# Lab notes: a minibinder on the helical face of a heme-binding protein

The target is a heme-binding protein from Actinomycetota; the sequence may be one domain of it.

Target sequence: MENVVRVQHHVTYEAAAESLAAGIAKARELGVRAGIVVVDSFGEIVAAAKLDGANPKAWRGGLGKALFASGLGVPTEDFIEKRLKSDDVLYRALSSNPDTFIVPGGFPLRYDGKPVGGVGVSGGHYTDDSKVAKAVADRYAELVAEAGGG

The starting binder is a 69-residue minibinder.

Starting design: MAEVELTREEIRRLIDRLKERGAEKLELDPEEGTVMFKDKDGIAIMFAGDEVYLVDLNMQVWVRIRIKD

Backbone model:
């Protein structure tokens, strides 16, 4: 009678690649040499770019921010401002994990109000990283709206 | 796995902060006594036997909490 499976949505490669292209364009506009990583809700890399001149840490930082933002369901900057600044125990606990890049530059990708992945950007100043990540997330939101999912 | 040592009072404060944000208690495994306190966004706390974890919306474990006696 009931379904024998449950549906879980994940960002597709095609949407990730299109969204990533918007982030690359934004990074070039800002003059930022960044690593940009898009993951799905399993935490698997779907699409990524390391712009020429970005240091090796940009790849790892981008991945870490993408994973964290996907799991949080909110931009990393918002989580810092709304949760961590007022909760020293939570901040200390999460800081024990070097993979929780607790800095701006991570955004969830959303479909029907729920996270279906995340994007992370590293390599520039944190405000620039955040603008690049937002450009990726905004492009994804446009694709969702175009597909009638918005 | 990343680990942090917290006192019982610190763990209680974490739960209180989650409840302030509307966290609900979820009984994941009644036989094992596995319980999670989770809100709609962000981080949750999961109790599994004597172990305490910080997890995210995708059930990824970010931190194991060791209780300081």
């Amino acid at each position: 009678m009931e379904n024998v499976v449950r549906v879980q949505h994940h960002v597709t490669y095609e949407a990730a690649a299109e969204s990533l292209a918007a982030g690359i364009a934004k990074a070039r506009e800002l003059g930022v040499r960044a690593g940009i990583v898009v993951v799905d809700s399993f935490g698997e890399i779907v699409a990524a770019a390391k712009l020429d001149g970005a240091n090796p840490k940009a790849w790892r930082g981008g991945l870490g921010k993408a994973l964290f933002a996907s799991g949080l369901g909110v931009p990393t900057e918002d989580f810092i401002e709304k949760r961590l600044k007022s909760d020293d125990v939570l901040y200390r606990a999460l800081s024990s994990n070097p993979d929780t890049f607790i800095v701006p530059g991570g955004f969830p990708l959303r479909y029907d109000g729920k996270p279906v992945g995340g994007v992370g950007v590293s390599g520039g100043h944190y405000t620039d990283d955040s603008k690049v990540a937002k450009a990726v997330a905004d492009r994804y939101a446009e694709l969702v709206a175009e597909a009638g999912g918005g | 796995m990343a680990e942090v040592e917290l006192t019982r009072e610190e763990i209680r404060r974490l739960i209180d902060r989650l409840k302030e944000r509307g966290a609900e208690k979820l009984e994941l495994d009644p036989e094992e006594g596995t319980v999670m306190f989770k809100d709609k966004d962000g981080i949750a706390i999961m109790f599994a036997g004597d172990e305490v974890y910080l997890v995210d919306l995708n059930m990824q474990v970010w931190v194991r909490i060791r209780i300081k006696d």

The site poses a mixed chemical problem. Target helices present greasy side chains (Phe68, Phe79, Val89, Leu90, Leu94) beside charged ones (Arg83, Asp87, Asp88, Arg92), while the loop around Gly71–Val74 exposes backbone. A binder must bury the first, answer the second and hydrogen-bond with the third. Every structure and every binding effect here is computed by a structure prediction model, not measured.

## Helix 1 and the N-terminal arm

The first design carries Glu10→Arg and Leu14→Lys, both on binder helix 1. Glu10 touches target Val89 and forms a salt bridge with Arg92; Leu14 covers Val89 and Leu90. Predicted binding is what is examined for this double variant, and the result is a large loss relative to the incumbent, which stays. The model finds no dependable placement, so new contacts can't be read. Placing positive charge near Arg92 is a likely problem, though the two mutations aren't separated.

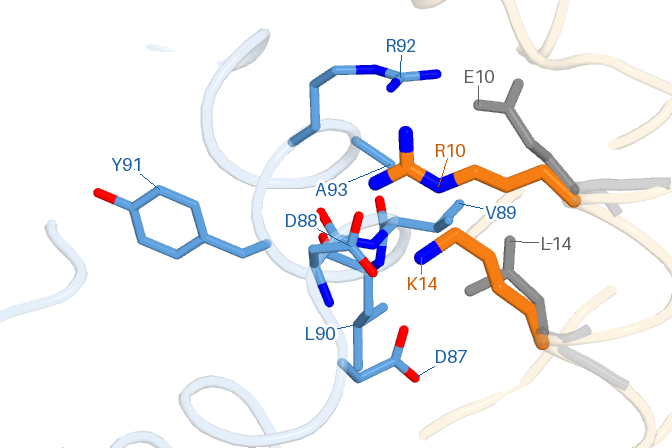
Glu10→Arg and Leu14→Lys laid onto the earlier pose, with old side chains gray, new ones orange and target residues, including Val89, Leu90 and Arg92, blue. Each close-up shows one of several predicted models, with close polar atoms joined by dashes; the discussion ignores those that don't recur across predictions.

The next design pairs Glu10→Leu with Asn58→Ser. Asn58, in a binder loop, uses its side chain to hydrogen-bond the backbone of target Ser41. With both mutations, the overall complex seems far more loosely bound in the prediction, and the incumbent remains. Again the placement is unreliable. Leu10 cannot pair with Arg92, which may contribute; Ser58's share is unknown.

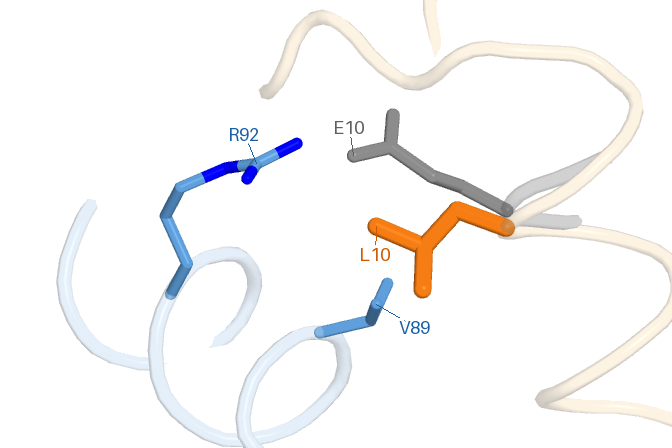
Glu10→Leu laid onto the earlier pose, near target Val89 and Arg92.

Now Ala2→Glu, in the N-terminal loop, joins Leu18→Ala on helix 1. Ala2 sits against target Asn97; Leu18 only grazes Arg83. Engineered into the incumbent, the pair preserves predicted binding, and the incumbent is kept. Glu2 reaches Ser96 as well as Asn97, while Ala18 has no lasting target contact. Leu18 had little contact to lose, which fits the near-tie.

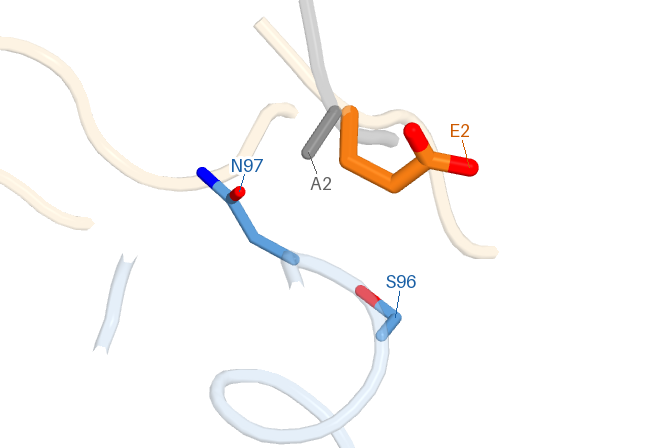
Ala2→Glu beside target Ser96 and Asn97.

## Acidic residues, strand edges and the Arg83 corner

Asp39→Asn and Asp56→Gln come together. Loop residue Asp39 forms a salt bridge with target Arg83; Asp56, on strand 5, lies against Gly71. Introducing both into the binder lowers its predicted affinity by a wide margin, so the incumbent stands. No trustworthy pose emerges. Asn39 lacks the charge that answered Arg83, a plausible but unisolated cause.

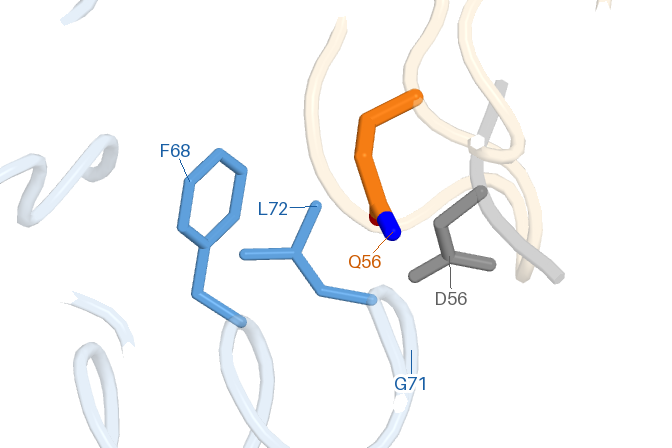
Asp56→Gln near target Phe68, Gly71 and Leu72.

Leu6→Arg on strand 1 is tried with Arg21→Asp on helix 1. Leu6 covers target Val89; Arg21 lies along Arg83 despite their like charges. Leu6→Arg plus Arg21→Asp vs. the incumbent (predicted binding): large advantage to the incumbent, which is retained. The new contacts are unresolved. A charged Arg6 probably suits greasy Val89 poorly, but Asp21 may also matter.

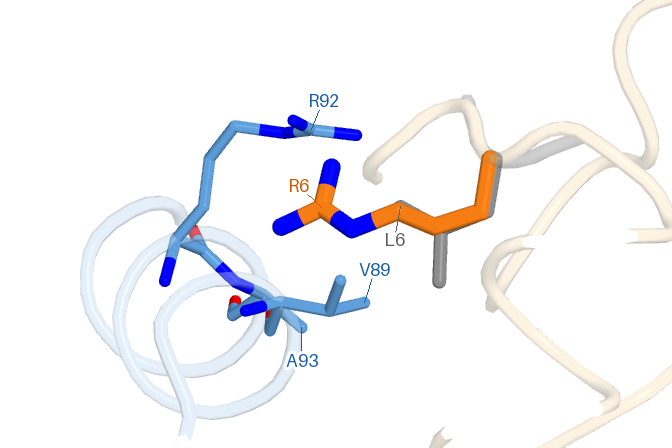
Leu6→Arg laid onto the earlier pose, near target Val89, Arg92 and Ala93.

Arg21→Leu is next, alongside Asp41→Met in the loop before strand 4. Asp41 touches target Val74. Log: mut=Arg21→Leu + Asp41→Met vs ref=incumbent -> predicted worse; the incumbent stays. The binder shifts. Leu21 and Met41 both lie against Arg83, but Asp56 and Leu57 lose their contacts with Gly71, including a backbone hydrogen bond. That loss may explain the decline.

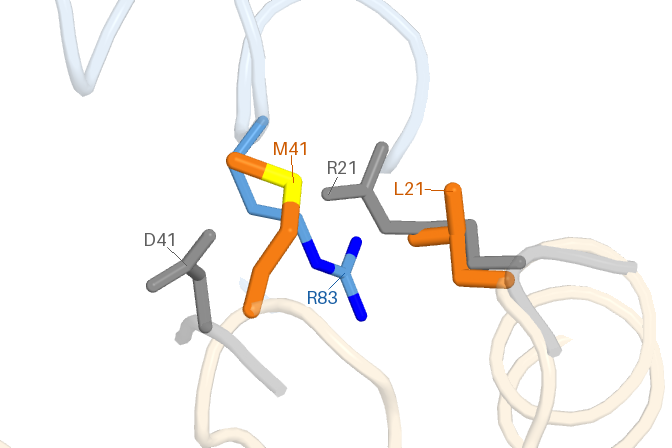
Asp41→Met and Arg21→Leu beside target Arg83, with the old binder laid onto the new pose.

Glu10→Arg returns, now with Asp41→Asn. The old contacts are those already described: Val89 and Arg92 for Glu10, Val74 for Asp41. Predicted binding is examined for this variant too, and the result is a loss relative to the incumbent, which is unchanged. In a different pose, Arg10 hydrogen-bonds Ser96 and the backbone of Asn41 hydrogen-bonds Arg83. Losing the Glu10–Arg92 charge pair is one possible cost.

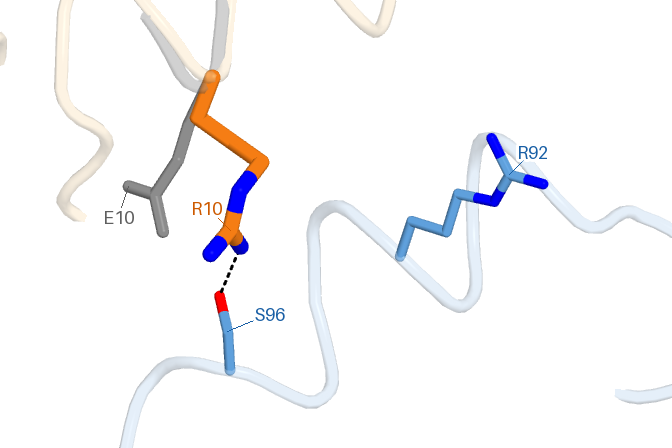
Glu10→Arg near target Arg92 and Ser96, with the old binder laid onto the new pose.

## Aromatic side chains and the Trp62 contact

Ala2→Glu reappears with Leu14→Phe, which puts an aromatic ring where Leu14 covers Val89 and Leu90; Ala2 still starts against Asn97. With these mutations, the overall complex seems much more loosely bound in the prediction, and the incumbent holds. The pose is too uncertain to interpret. Phe14 may be too bulky here, an inference the pairing leaves open.

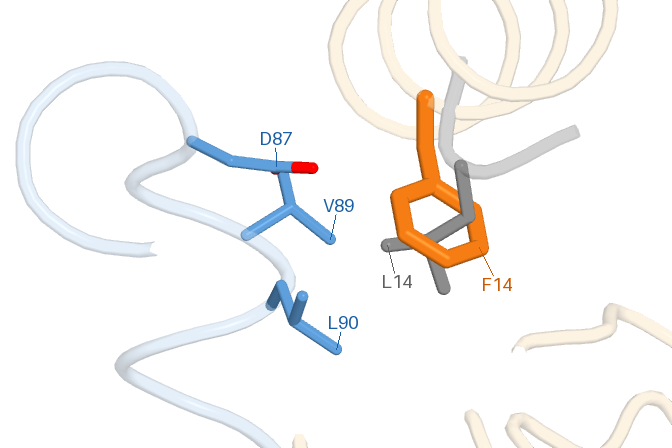
Leu14→Phe near target Asp87, Val89 and Leu90.

Arg13→Trp on helix 1 accompanies Trp62→Leu on strand 6. Arg13 grazes target Val89. Trp62 spreads over Phe68, Asp99 and Thr100, and its backbone hydrogen-bonds Asn97. Engineered into the incumbent, the pair greatly loosens predicted binding, so the incumbent remains. No firm placement results. Leu62 is smaller and not aromatic, so lost coverage is a reasonable suspicion.

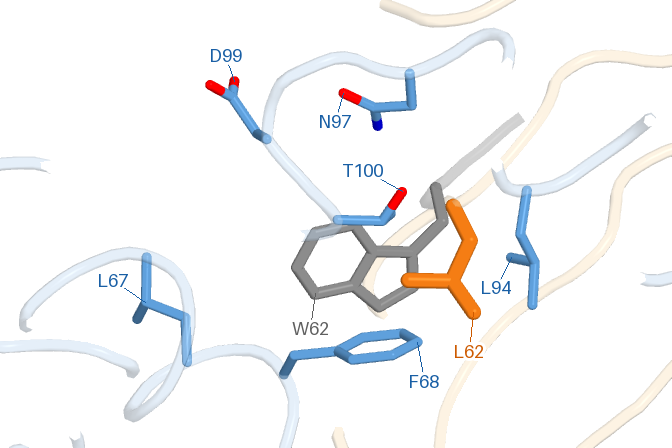
Trp62→Leu laid onto the earlier pose, near target Phe68, Asn97, Asp99 and Thr100.

Two loop mutations follow: Asp41→Ile, replacing the residue against Val74, and Asn58→Asp, replacing the one bonded to the Ser41 backbone. Introducing them into the binder lowers its predicted affinity sharply; the incumbent is kept. With no reliable pose, the contacts cannot say which change does the harm.

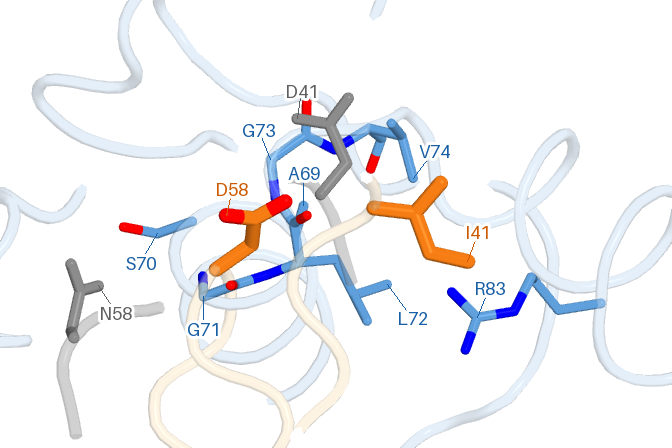
Asp41→Ile and Asn58→Asp laid onto the earlier pose, near target Ser70–Val74 and Arg83.

Val4→Thr on strand 1 is combined with Asn58→His. Val4 rests against target Ala93, and Asn58 again starts on the Ser41 backbone. Val4→Thr plus Asn58→His vs. the incumbent (predicted binding): advantage to the incumbent, which stays. Thr4 keeps Ala93, and His58 hydrogen-bonds the Ser70 backbone instead. These contacts do not clearly explain the loss.

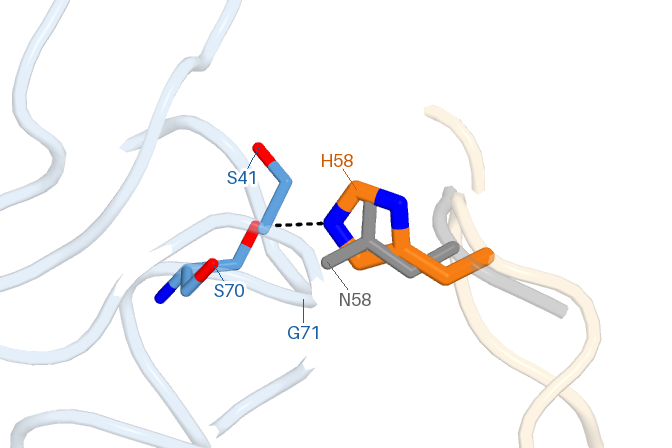
Asn58→His near target Ser41, Ser70 and Gly71.

Val4→Tyr and Trp62→Asp then replace the residues on Ala93 and on the Phe68–Thr100 surface. Log: mut=Val4→Tyr + Trp62→Asp vs ref=incumbent -> predicted far worse; no change of incumbent. The pose is not dependable. Asp62 gives up the aromatic bulk over Phe68 and adds a negative charge near Asp99, a likely handicap, although Tyr4 is not cleared.

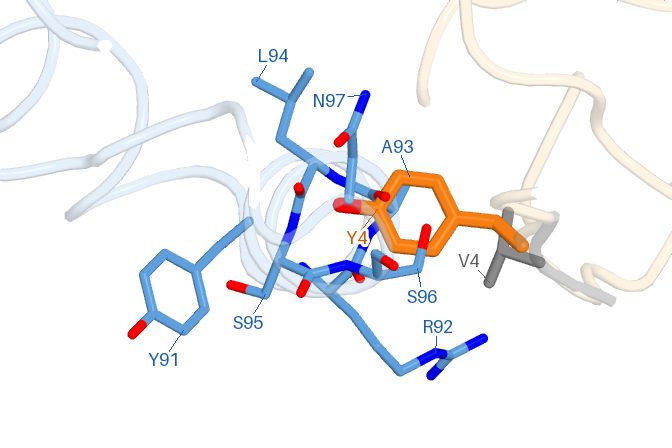
Val4→Tyr laid onto the earlier pose, near target Arg92, Ala93 and Leu94.

## Strands 3 and 4, and Trp62 again

Met36→Val on strand 3 and Ala44→Gly on strand 4 alter residues without steady target contacts. Predicted binding of the double variant is compared as before, and the result is a gain over the incumbent. It becomes the new incumbent, and both mutations carry forward. Neither new residue touches the target, though the neighboring Ile43 backbone gains a hydrogen bond to Arg83. An indirect effect is possible, but the contacts do not establish it.

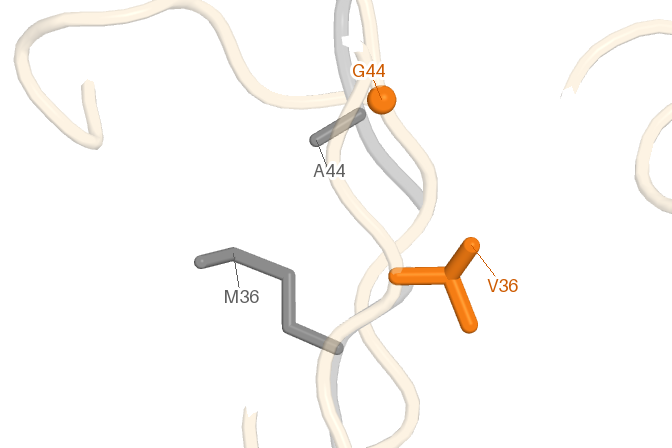
Met36→Val and Ala44→Gly, with no target residue close enough to be drawn.

Glu3→Leu on strand 1 is paired with Trp62→Gln. Glu3 brushes target Ser96; Trp62 now covers Leu67 too. With both, the overall complex seems far more loosely bound in the prediction, and the new incumbent stands. Leu3 still only brushes Ser96. Gln62 keeps the backbone bond to Asn97 and adds a side-chain one, but loses Leu67, Phe68, Asp99 and Thr100. Extra polarity apparently does not replace the lost aromatic surface.

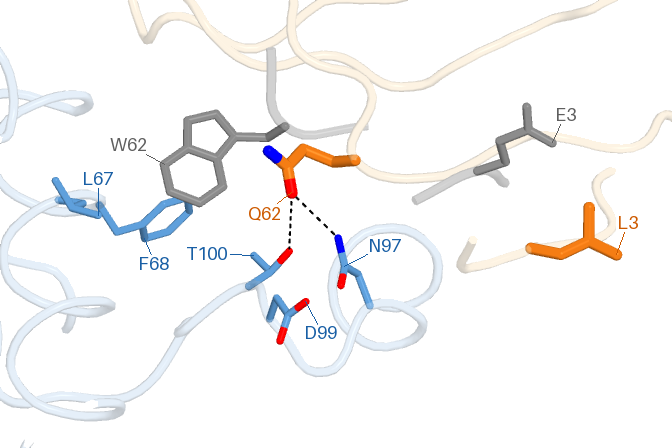
Trp62→Gln and Glu3→Leu, with target Leu67, Phe68, Asn97, Asp99 and Thr100.

## Helix 1 and the loop contacts, revisited

Leu14→Glu comes with Lys40→His in a loop. Leu14 covers Val89 and Leu90; Lys40 skims Leu72, Gly73 and Val74. Engineered into the incumbent, the pair preserves predicted binding, so the incumbent is kept. Glu14 retains Val89 but lies near like-charged Asp87; His40 skims Arg110, and Leu54 loses Leu90. The retained Val89 contact may soften these costs.

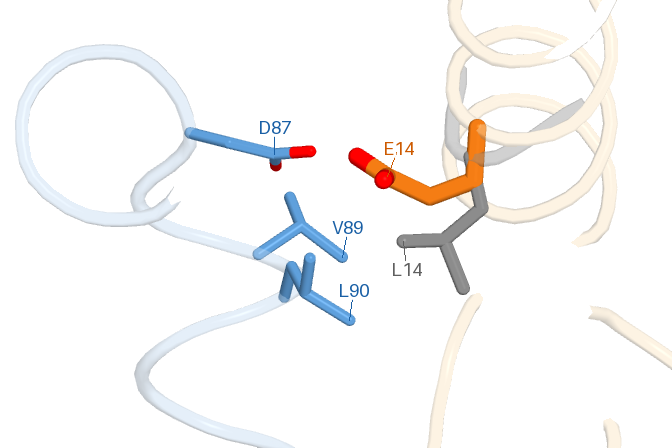
Leu14→Glu near target Asp87, Val89 and Leu90.

Gly42→Thr, in the loop before strand 4, joins Trp62→Val. Gly42 shares a backbone hydrogen bond with target Leu72; Trp62 has its broad aromatic contact. Introducing both into the binder lowers its predicted affinity severely, and the incumbent remains. Thr42 meets Val74 and Phe79 and hydrogen-bonds Arg83, while Val62 keeps only the backbone bond to Asn97. The smaller side chain's lost coverage probably matters.

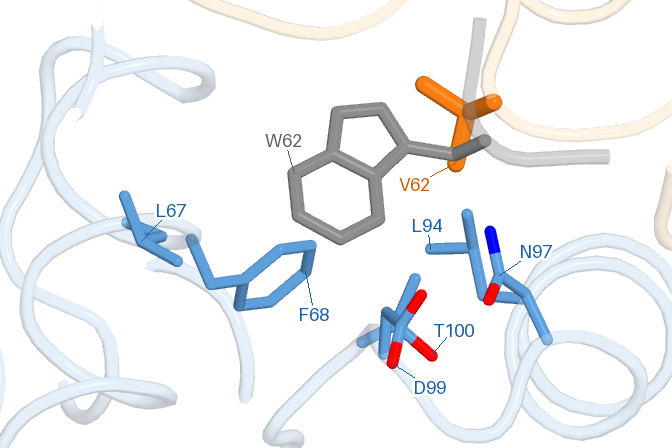
Trp62→Val near target Leu67, Phe68, Asn97, Asp99 and Thr100.

Leu14→Val and Arg21→Asn reshape helix 1 where it meets Val89, Leu90 and Arg83. Leu14→Val plus Arg21→Asn vs. the incumbent (predicted binding): advantage to the variant. It becomes the incumbent, carrying both mutations forward. Val14 keeps Val89 but not Leu90; Asn21 still touches Arg83. Removing Arg21's like charge plausibly helps, though Val14 shares the result.

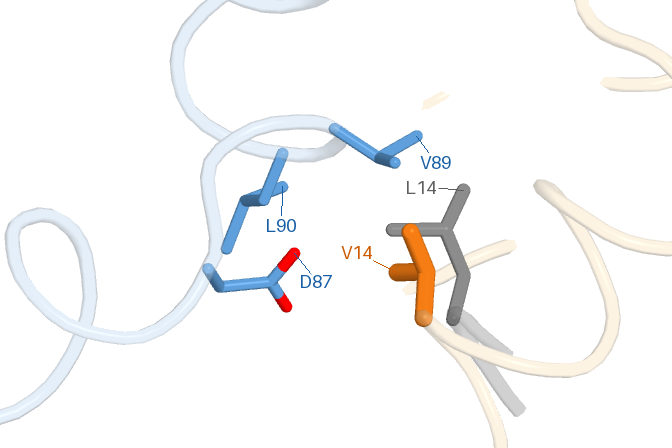
Leu14→Val near target Asp87, Val89 and Leu90.

Leu57→Arg and Val61→Ile both lie in loops. Leu57 covers target Gly71, Leu72 and Pro115 and shares a backbone hydrogen bond with Gly71; Val61 has no steady contact. Log: mut=Leu57→Arg + Val61→Ile vs ref=incumbent -> predicted far worse; the incumbent stays. Arg57 keeps the backbone bond, Gly71 and Pro115, but loses Leu72. Charge replacing a greasy side chain is a likely cost.

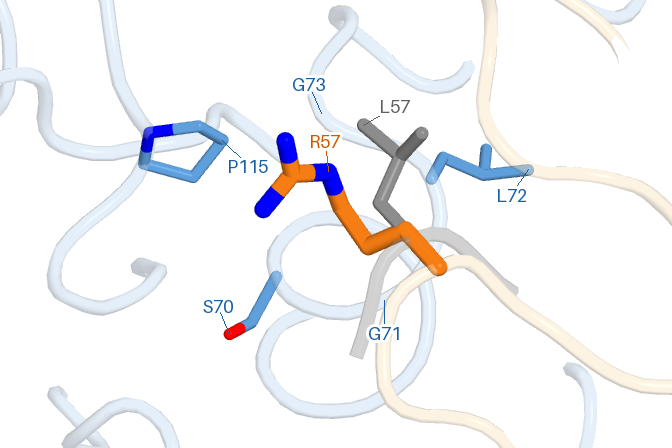
Leu57→Arg near target Gly71, Leu72 and Pro115.

## What this target wants from a binder

The overall best design carries Met36→Val, Ala44→Gly, Leu14→Val and Arg21→Asn, and its predicted binding is far better than the start's.

Final design: MAEVELTREEIRRVIDRLKENGAEKLELDPEEGTVVFKDKDGIGIMFAGDEVYLVDLNMQVWVRIRIKD

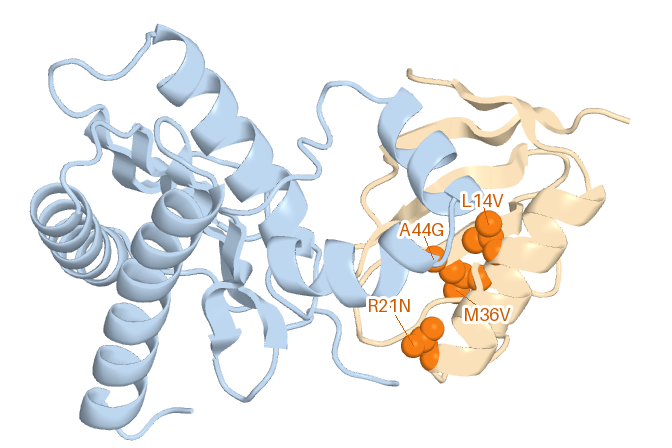
The whole final complex, target pale blue and binder pale orange, with the side chains that differ from the start as orange spheres.

The predictions favor keeping Trp62: Leu, Asp, Gln and Val all accompany large losses, each with a partner mutation. Its broad aromatic contact spans target Leu67, Phe68, Asp99 and Thr100. Leu6 and Leu57 also look best left greasy, over Val89 and Leu72 respectively.

Acidic Glu10 and Asp39 suit Arg92 and Arg83; designs that remove either charge fare worse. Asp41 can also pair with Arg83 in the final model, and none of its replacements helps. Near Arg83, neutral Asn21 appears in the best design, but Leu21 accompanies a loss, so neutrality alone is no guarantee.

At position 14, compact Val is favored, Glu is tolerated, and Lys and Phe accompany large losses. Asn58 is worth keeping for hydrogen bonding to target backbone, since Ser, Asp and His all arrive with losses. Avoid trading buried greasy surface for charge, or discarding the acids that face arginines. These remain predicted preferences, and because the mutations came in pairs, individual contributions are provisional.